Fitting an antibody to a C-deglycosylation enzyme beta subunit

The site on this target, the beta subunit of a C-deglycosylation enzyme from Micrococcales, poses a problem in mixed chemistry. Acidic loops run beside a patch of beta strands and an exposed arginine, so a binder has to accommodate both kinds of charge while covering the nonpolar surface between them. Our binder is an antibody Fv. All structures and changes in binding described here are computed, and none is measured.

Target: MLASQIIEPGTLVATNDRVSVSVRMPWYRSLPLSSLTGIALSIDGVDVPRESITWKTTDGGSYLLDELAPRHDKWWFVLDSARIEGDLPDLPHGTEYEVHVHIGLHIPYLPVGEGFITIEEQDKKTMEMQMAL

Starting antibody: VH: DVQLQESGPSLVKPSQTLSLTCSVTGDSKNSIRRSWIRKFPGNRLEYMGYVTLRGNTYYNPSLKSRISITRDTSKNQYYLDLNSVTTEDTATYYCANGGLDYWGQGTLVTVSA VL: DIVLTQSPATLSVTPGNSVSLSCRASQSVHFTLHWYQQKSHESPRLLIKYSSTLESGIPSRFSGSGSGTDFTLSINSVETEDFGMYFCQQSDSYPYTFGGGTKLEIK

Folding the sequences together gives this model.
């Protein structure tokens, strides 16, 4: 599985009291955003509030987690990164943080009962906070 | 390994301020949040609040008018002040990291005349 | 505040048997539900983070499951060192809240 390759190293950024990191698809095929069933992000064990998390696509789209379920028209491609971003103030630059990402996915072409096969994957990486871009 | 140690008085009189210190050792990097939690007789746990690296705070609304959490980064210490205590504030007090993954040993504080 | 209700309050078990402990939330906490063990005269010890992720150094006989409002901690083949209190805790929103605990005791 690709779980240990979800978090892209060197992509941790904090600016304007928000933290963000880039993530890669933990599945071997691209999936629509409606496949995302859950996302958690934590920094040194401290959770980013779920209601503040936005999912950002390479084409400039930005979605709150509760906006993802109907997005059959937008995709997370295996060759592209997405950014997850949310509220967590007071993260100084120049030090390392442990980043933990938990992602749940429906696999829409693998039905089971009244739903779909679901996977949950997670990744942890220690990395330095980068300068704001 | 990170170790947290609570210190302060074990007995406080009603209407006084309860003041505790959390000392941290073995941590080459300060935690981004330091939390205080208390456990009442009868095993009820209550999250009290946290302080950040810059000194910003969150306080449980149940305590907001009475609680103060501060830090001294040069000493690697964190402080809890709880004003106007009553016997209902009798509890074991813990300091912990923001993710509640590392806890101190706890210190029992009794509020009694 | 999100209320976490644990059941049963007390669970008596003979070592070697398996048990399950329940935690129910008053509203969805998604998967941000964590489990702690607290033995007499000790501080809480994190066992499981995010419903099902076993913390480093925790024996594999512990496992967790659930999402939304219903969560379970399972202990397969209970050992004598497992007796004590177990708490669930949510981090979906502040203030963080804890369940009332389940006491695991020898039968």
């Amino acid at each position: 599985m690709l779980a240990s390759q979800i978090i892209e190293p060197g992509t941790l950024v904090a600016t304007n009291d928000r933290v963000s990191v880039s993530v890669r698809m933990p599945w071997y095929r691209s999936l629509p955003l409606s496949s995302l069933t859950g996302i958690a992000l934590s920094i040194d064990g401290v959770d980013v509030p779920r209601e503040s998390i936005t999912w950002k696509t390479t084409d400039g789209g930005s979605y709150l987690l509760d906006e993802l379920a109907p997005r059959h028209d937008k995709w997370w491609f295996v060759l592209d990164s997405a950014r997850i971003e949310g509220d967590l103030p007071d993260l100084p630059h120049g030090t390392e943080y442990e980043v933990h990402v938990h992602i749940g996915l429906h696999i829409p072409y693998l039905p089971v009962g009244e739903g779909f096969i679901t996977i949950e994957e997670q990744d942890k990486k220690t990395m330095e906070m980068q300068m704001a871009l | 390994d990170v170790q947290l140690q609570e210190s302060g008085p074990s007995l406080v009189k009603p209407s006084q301020t309860l003041s505790l210190t959390c000392s941290v050792t073995g941590d080459s990097k300060n935690s981004i949040r330091r939390s205080w939690i208390r456990k009442f007789p009868g095993n009820r746990l209550e999250y009290m609040g946290y302080v950040t690296l810059r000194g910003n705070t969150y306080y449980n609304p149940s305590l907001k008018s009475r609680i103060s959490i501060t830090r001294d980064t040069s000493k690697n210490q964190y402080y809890l002040d709880l004003n106007s205590v009553t016997t209902e504030d009798t509890a074991t007090y813990y300091c912990a990291n923001g993710g509640l993954d590392y806890w101190g040993q706890g210190t029992l504080v009794t509020v009694s005349a | 505040d999100i209320v976490l209700t644990q059941s049963p309050a007390t669970l008596s078990v003979t070592p070697g048997n398996s048990v399950s402990l329940s935690c129910r939330a008053s509203q969805s906490v998604h998967f941000t539900l964590h489990w702690y063990q607290q033995k007499s005269h000790e501080s809480p010890r994190l066992l499981i983070k995010y419903s099902s992720t076993l913390e480093s150094g925790i024996p594999s006989r512990f496992s967790g499951s659930g999402s939304g409002t219903d969560f379970t901690l399972s202990i397969n083949s209970v050992e004598t060192e497992d007796f004590g209190m177990y708490f669930c805790q949510q981090s979906d929103s502040y203030p963080y809240t804890f369940g009332g605990g389940t006491k695991l005791e020898i039968k």

Antibody residues carry H: for the heavy chain or L: for the light, numbered sequentially along each chain, while target residues have no prefix. At the start, the heavy chain meets D44, V46 and the stretch from P89 to P92. The light chain lies across the strands and reaches D47 and R50. Each mutant is compared with the current lead, initially this starting antibody.

Problem: What is the predicted binding consequence of H:G99N+L:T53Y?

Solution: Greatly reduced binding. In the lead, H:G99 in CDR-H3 grazes G45 and V46, while L:T53 in CDR-L2 rests against Q122 and hydrogen bonds to it. The mutant has no reliable pose. Both substitutions add bulk, but this pair cannot tell us which is responsible. Neither is kept.

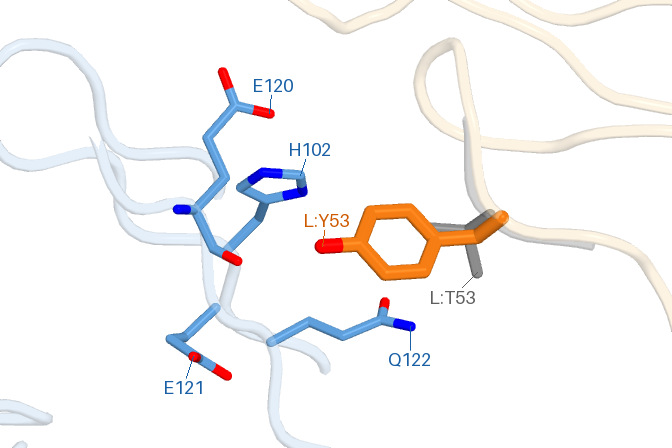
L:T53Y near target H102, E120, E121 and Q122, with the old side chain gray, the new one orange and target residues blue. Only one of the repeated predictions is pictured each time, with dashes for its possible hydrogen bonds; the text goes by what most predictions agree on, which may be fewer bonds.

Problem: Is H:G99L+L:T32R predicted to bind more strongly?

Solution: No, it appears to bind far more weakly. L:T32 in CDR-L1 only brushes D47. Arginine could in principle pair with that carboxylate, but the complex cannot be modelled with confidence. Either it or the leucine may be too large, and both are dropped.

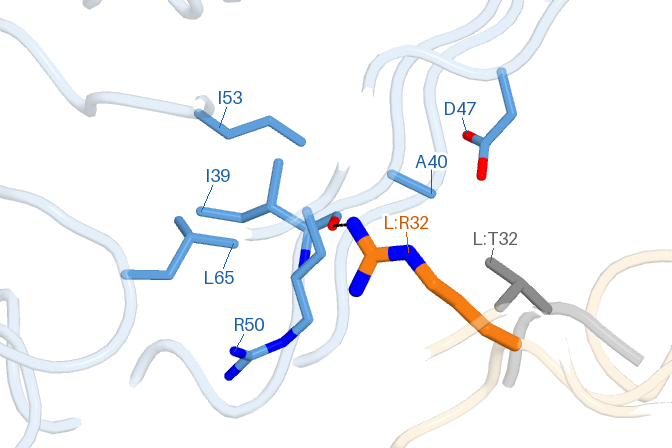
L:T32R with target I39, A40, D47, R50, I53 and L65.

Problem: What does H:G99N alone do to the modelled interaction?

Solution: It loosens it drastically. The light touch on G45 and V46 gives way to an uncertain pose, so this substitution could account for the first mutant's result by itself. Since the leucine mutant also fares badly, the position probably needs glycine's small size or backbone freedom. Glycine stays.

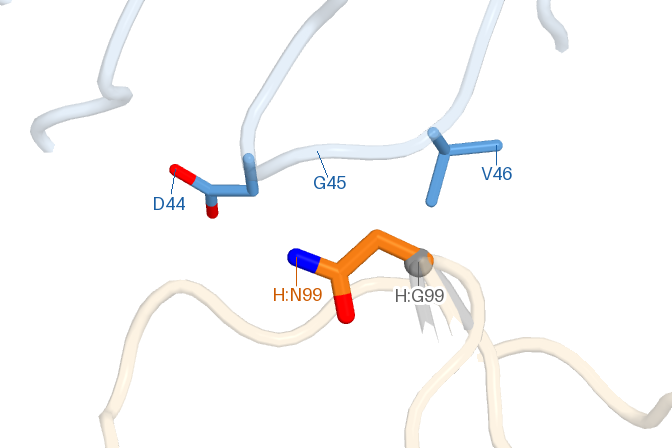
H:G99N beside target D44, G45 and V46.

Problem: How should binding change with L:D92E?

Solution: It is predicted to fall. L:D92 in CDR-L3 sits at the fringe of R50 and E51. The longer glutamate leans on R50 but forms no salt bridge. The contacts do not explain the loss, and the lead is unchanged.

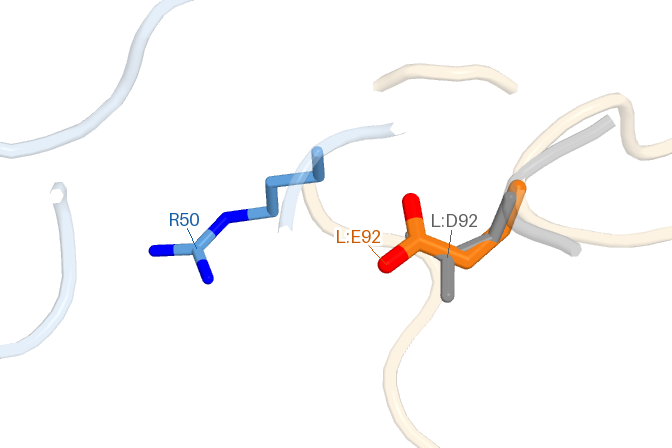
L:D92E next to target R50.

Problem: Does L:H30D improve predicted binding?

Solution: No, it appears comparable. L:H30 in CDR-L1 lies against R50 and hydrogen bonds to it. Aspartate makes a salt bridge instead and also touches G38. Nearby, L:F31 gains I103 and L:D92 engages R50, while L:T53 loses its packing on Q122. The charges match, but with no clear net gain the substitution is not adopted.

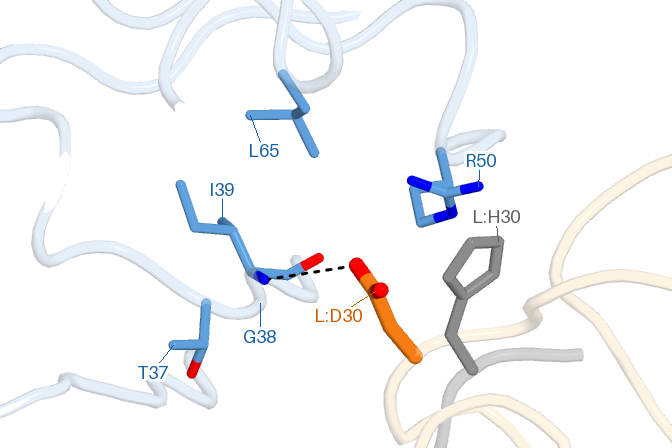
L:H30D among target T37, G38, I39, R50 and L65.

Problem: What is L:Y96L expected to do to the interaction?

Solution: Nothing notable. The CDR-L3 tyrosine only skims D47, and leucine makes no lasting contact. H:R54 gains a backbone hydrogen bond to D90, while H:I32 slips off I43 and L:T53 packs less on Q122. This ring seems to contribute little directly, and the lead stands.

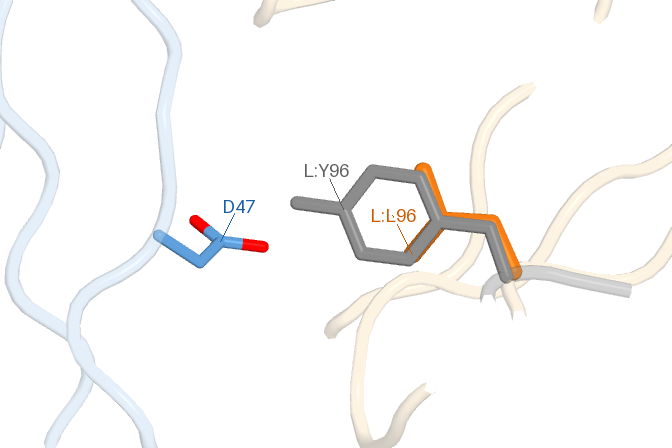
L:Y96L near target D47.

Problem: What does the model make of L:S91K?

Solution: Reduced binding. L:S91 in CDR-L3 hydrogen bonds to D47. Lysine lies against the same residue and forms a salt bridge, but H:I32 loses contact with Y97. Fitting a long, charged side chain here may cost more than the ion pair returns, so it is set aside.

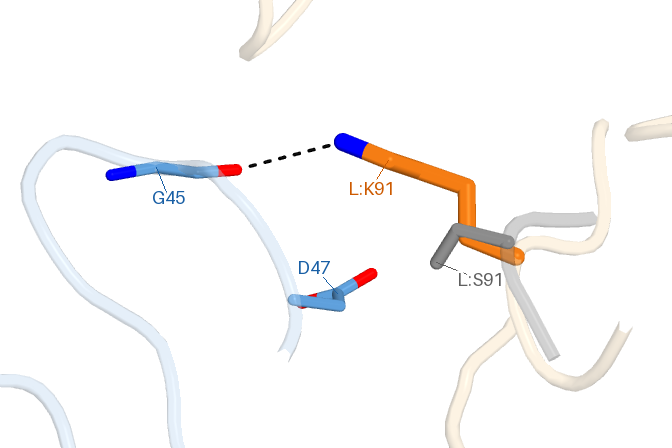
L:S91K with target G45 and D47.

Problem: Is L:T53I predicted to bind more tightly?

Solution: No, it appears much weaker. Isoleucine keeps threonine's branched shape but is larger and lacks the hydroxyl that bonds to Q122. No dependable pose emerges. A small polar residue seems to suit this spot, and threonine remains.

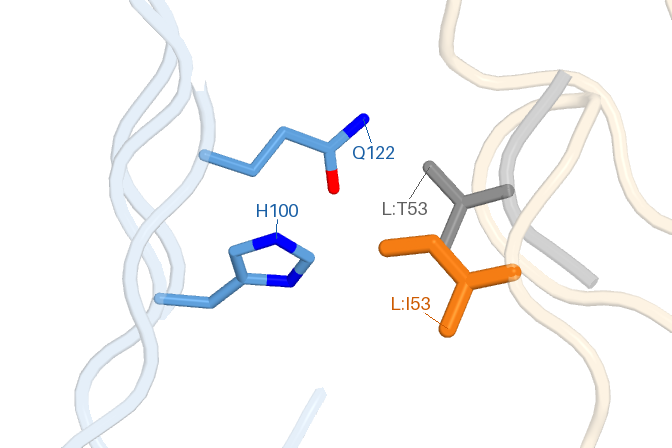
L:T53I near target H100 and Q122.

Problem: What does L:S52K do to the computed interaction?

Solution: It tightens it. L:S52 in CDR-L2 has no consistent partner, whereas lysine reaches E120 and forms a salt bridge. L:Y50 gives up its hydrogen bond to S42, but the new charge pair apparently outweighs that. This mutant becomes the current lead.

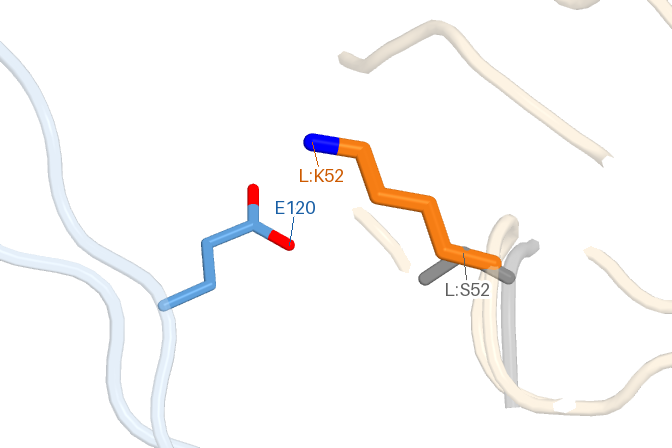
L:S52K and target E120.

Problem: What is the predicted effect of L:K49M+L:T53S?

Solution: Sharply reduced binding. The framework residue L:K49 lies just within reach of G45, while methionine drifts toward H100, Q122 and K124. Serine at L:53 keeps the hydrogen bond to Q122 but loses the packing. Farther away, H:K29 lets go of D44 and the E96 backbone. Losing a positive charge near an acidic loop may matter, as may losing threonine's methyl group, but the effects cannot be separated. Both are discarded.

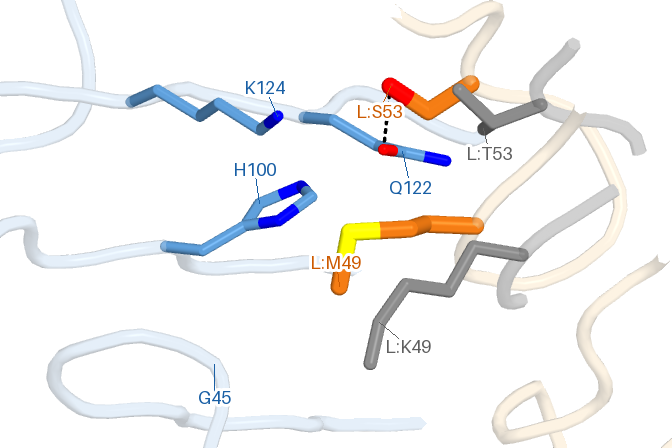
L:T53S and L:K49M with target G45, H100, Q122 and K124.

Problem: Is H:R54K expected to bind more strongly?

Solution: No, it appears about the same. H:R54 in CDR-H2 lies along D90 and forms a salt bridge with it. Lysine retains only the packing, which suggests that this ion pair is dispensable. The lead keeps arginine.

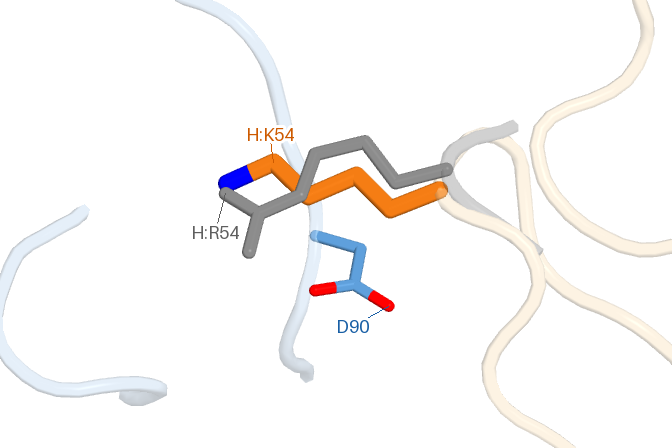
H:R54K beside target D90.

Problem: How does H:N56S+L:H30E affect the modelled interaction?

Solution: It strengthens it. In the current lead, H:N56 in CDR-H2 hardly reaches D90, and serine has no stable contact in this mutant. L:H30 simply rests on R50, whereas glutamate adds a salt bridge to it, touches G38 and hydrogen bonds to the I39 backbone. L:D92 also pairs with R50, L:F31 gains I103, and L:Y50 recovers its bond to S42.

Glutamate's extra carbon may let it reach a backbone that aspartate missed, although neither substitution is tested alone. Both go into the new lead.

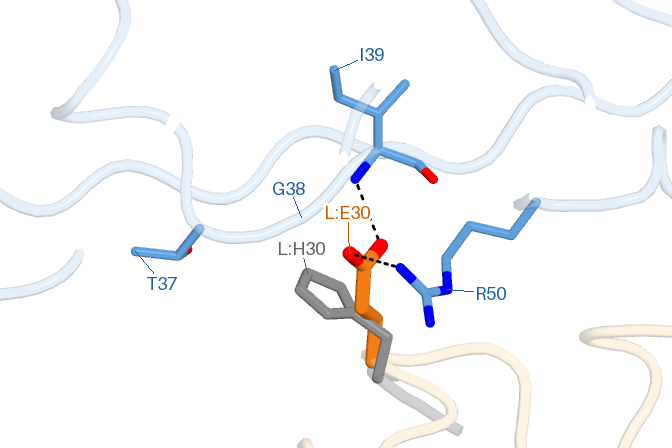
L:H30E among target T37, G38, I39 and R50.

Problem: What follows for predicted binding from H:K29R+H:G55P?

Solution: Reduced binding. Arginine at H:29 in CDR-H1 preserves lysine's salt bridge to D44 and adds a hydrogen bond to the E96 backbone. Proline at H:55 loses glycine's faint contact with D90. Its neighbor H:R54 switches from D90 to D17, and L:Y94 leaves P49. Proline may be distorting CDR-H2, but the pair leaves that unproven. Neither is retained.

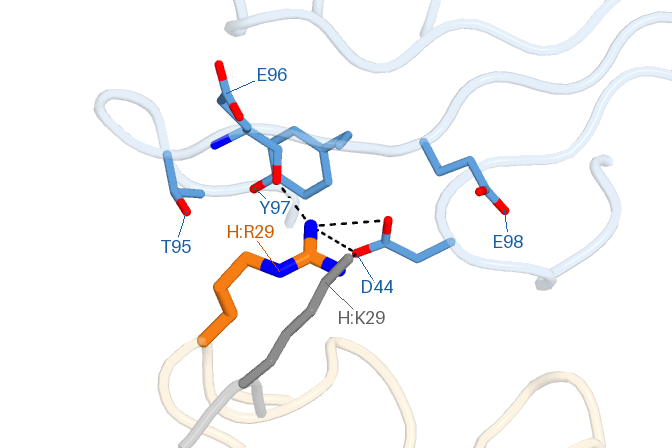
H:K29R with target D44, T95, E96, Y97 and E98.

Problem: Is H:R54Y predicted to be the stronger binder?

Solution: No, it appears far weaker. Arginine holds D90 through packing, a salt bridge and a backbone hydrogen bond, and with tyrosine no trustworthy pose is found. Given that lysine is tolerated, the position probably wants a flexible, positive side chain. The lead does not change.

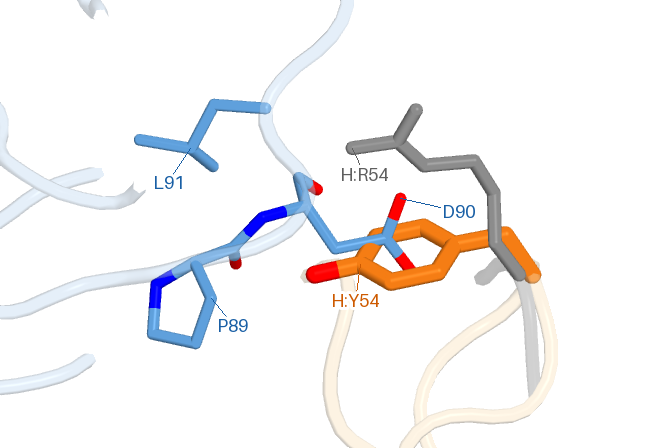
H:R54Y laid onto the earlier design's pose, near target P89, D90 and L91.

Problem: What does H:R54K+L:S91G do to the predicted interaction?

Solution: It tightens it. Lysine keeps only the packing on D90. Glycine gives up serine's hydrogen bond and close contact with D47, but L:H34 now bonds to that residue and L:T32 settles against it. L:Y50 shifts its packing from D47 to A40.

H:R54K was neutral in an earlier lead, which points toward L:S91G without isolating it. Removing a side chain may let its neighbors gather around D47, an idea consistent with the poor showing of L:S91K. Both substitutions are carried forward.

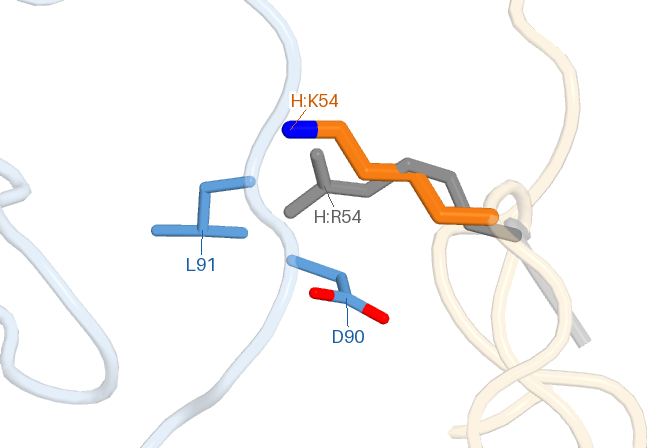
H:R54K near target D90 and L91.

Problem: What binding change is computed for L:F31S+L:D92N?

Solution: Weaker binding. The L:F31 ring in CDR-L1 spreads over G38, H102, I103, G104 and E120, while serine reaches only H102. Asparagine at L:92 keeps the packing and backbone hydrogen bond with R50 but loses the salt bridge. The bonds from the L:S28 backbone to R50 and from L:E30 to I39 also disappear. Either substitution could contribute, and both are left out.

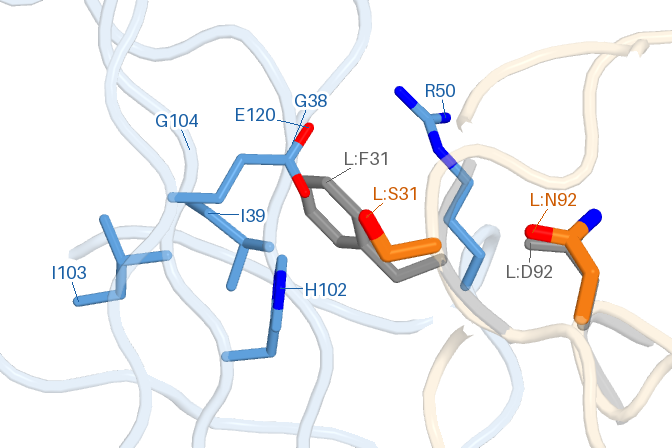
L:F31S and L:D92N with target G38, I39, R50, H102, I103, G104 and E120.

Problem: Does L:D92T raise predicted affinity?

Solution: No, it appears comparable. Like asparagine, threonine keeps the packing and backbone bond with R50, while the salt bridge and the L:S28 bond are lost. The charge here thus seems optional, making the missing phenylalanine the likelier cause of the previous decline. The lead keeps aspartate.

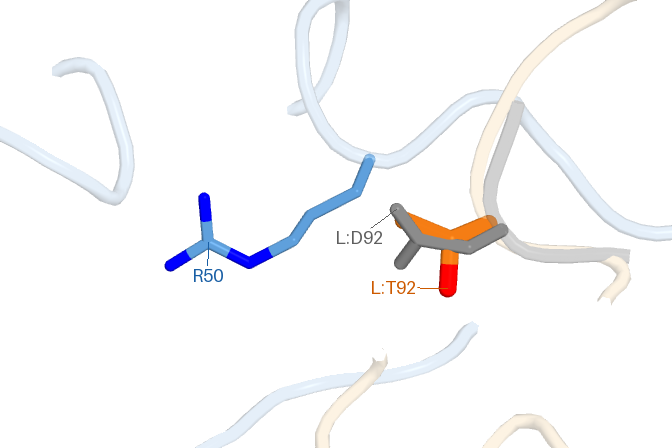
L:D92T beside target R50.

The best design overall carries H:R54K+H:N56S+L:H30E+L:S52K+L:S91G. It is predicted to bind far better than the starting antibody, with a confidently modelled interface in which H:S56 does hydrogen bond to D90.

Final antibody: VH: DVQLQESGPSLVKPSQTLSLTCSVTGDSKNSIRRSWIRKFPGNRLEYMGYVTLKGSTYYNPSLKSRISITRDTSKNQYYLDLNSVTTEDTATYYCANGGLDYWGQGTLVTVSA VL: DIVLTQSPATLSVTPGNSVSLSCRASQSVEFTLHWYQQKSHESPRLLIKYSKTLESGIPSRFSGSGSGTDFTLSINSVETEDFGMYFCQQGDSYPYTFGGGTKLEIK

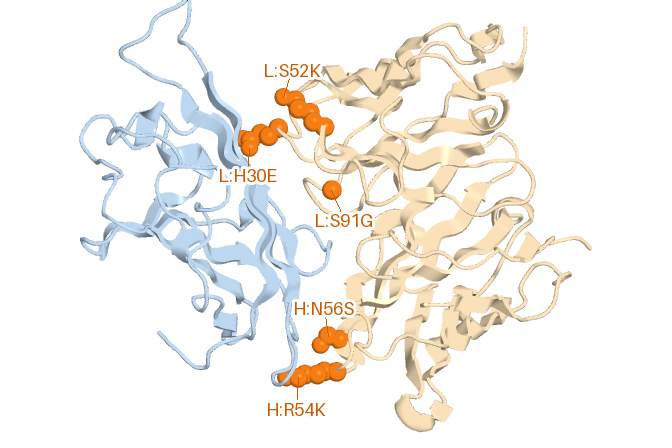
The final complex, with the target pale blue, the antibody pale orange and side chains that differ from the start as orange spheres.

On the light chain, the predictions favor a lysine at L:52 to reach E120 and, with less direct evidence, a glutamate at L:30 to span R50 and the I39 backbone. They favor aromatic rings over the strands, with L:F31 around H102 and L:Y50 on A40 and H100, and threonine at L:53 against Q122. D47 seems best served by hydrogen bonds from L:H34 and L:Y50, with glycine leaving room at L:91.

On the heavy chain, the favored designs keep H:K29 paired with D44 and use H:I32, H:R33 and H:L53 to cover V46, Y97 and the loop from L88 to P92. D90 takes small hydroxyl side chains at H:52 and H:56, with lysine or arginine at H:54.

The predictions argue against replacing glycine at H:99, and against isoleucine at L:53, tyrosine at H:54, lysine at L:91 and glutamate at L:92. A new salt bridge is no guarantee of better modelled binding here, and seems to help only where the side chain fits without upsetting its neighbors.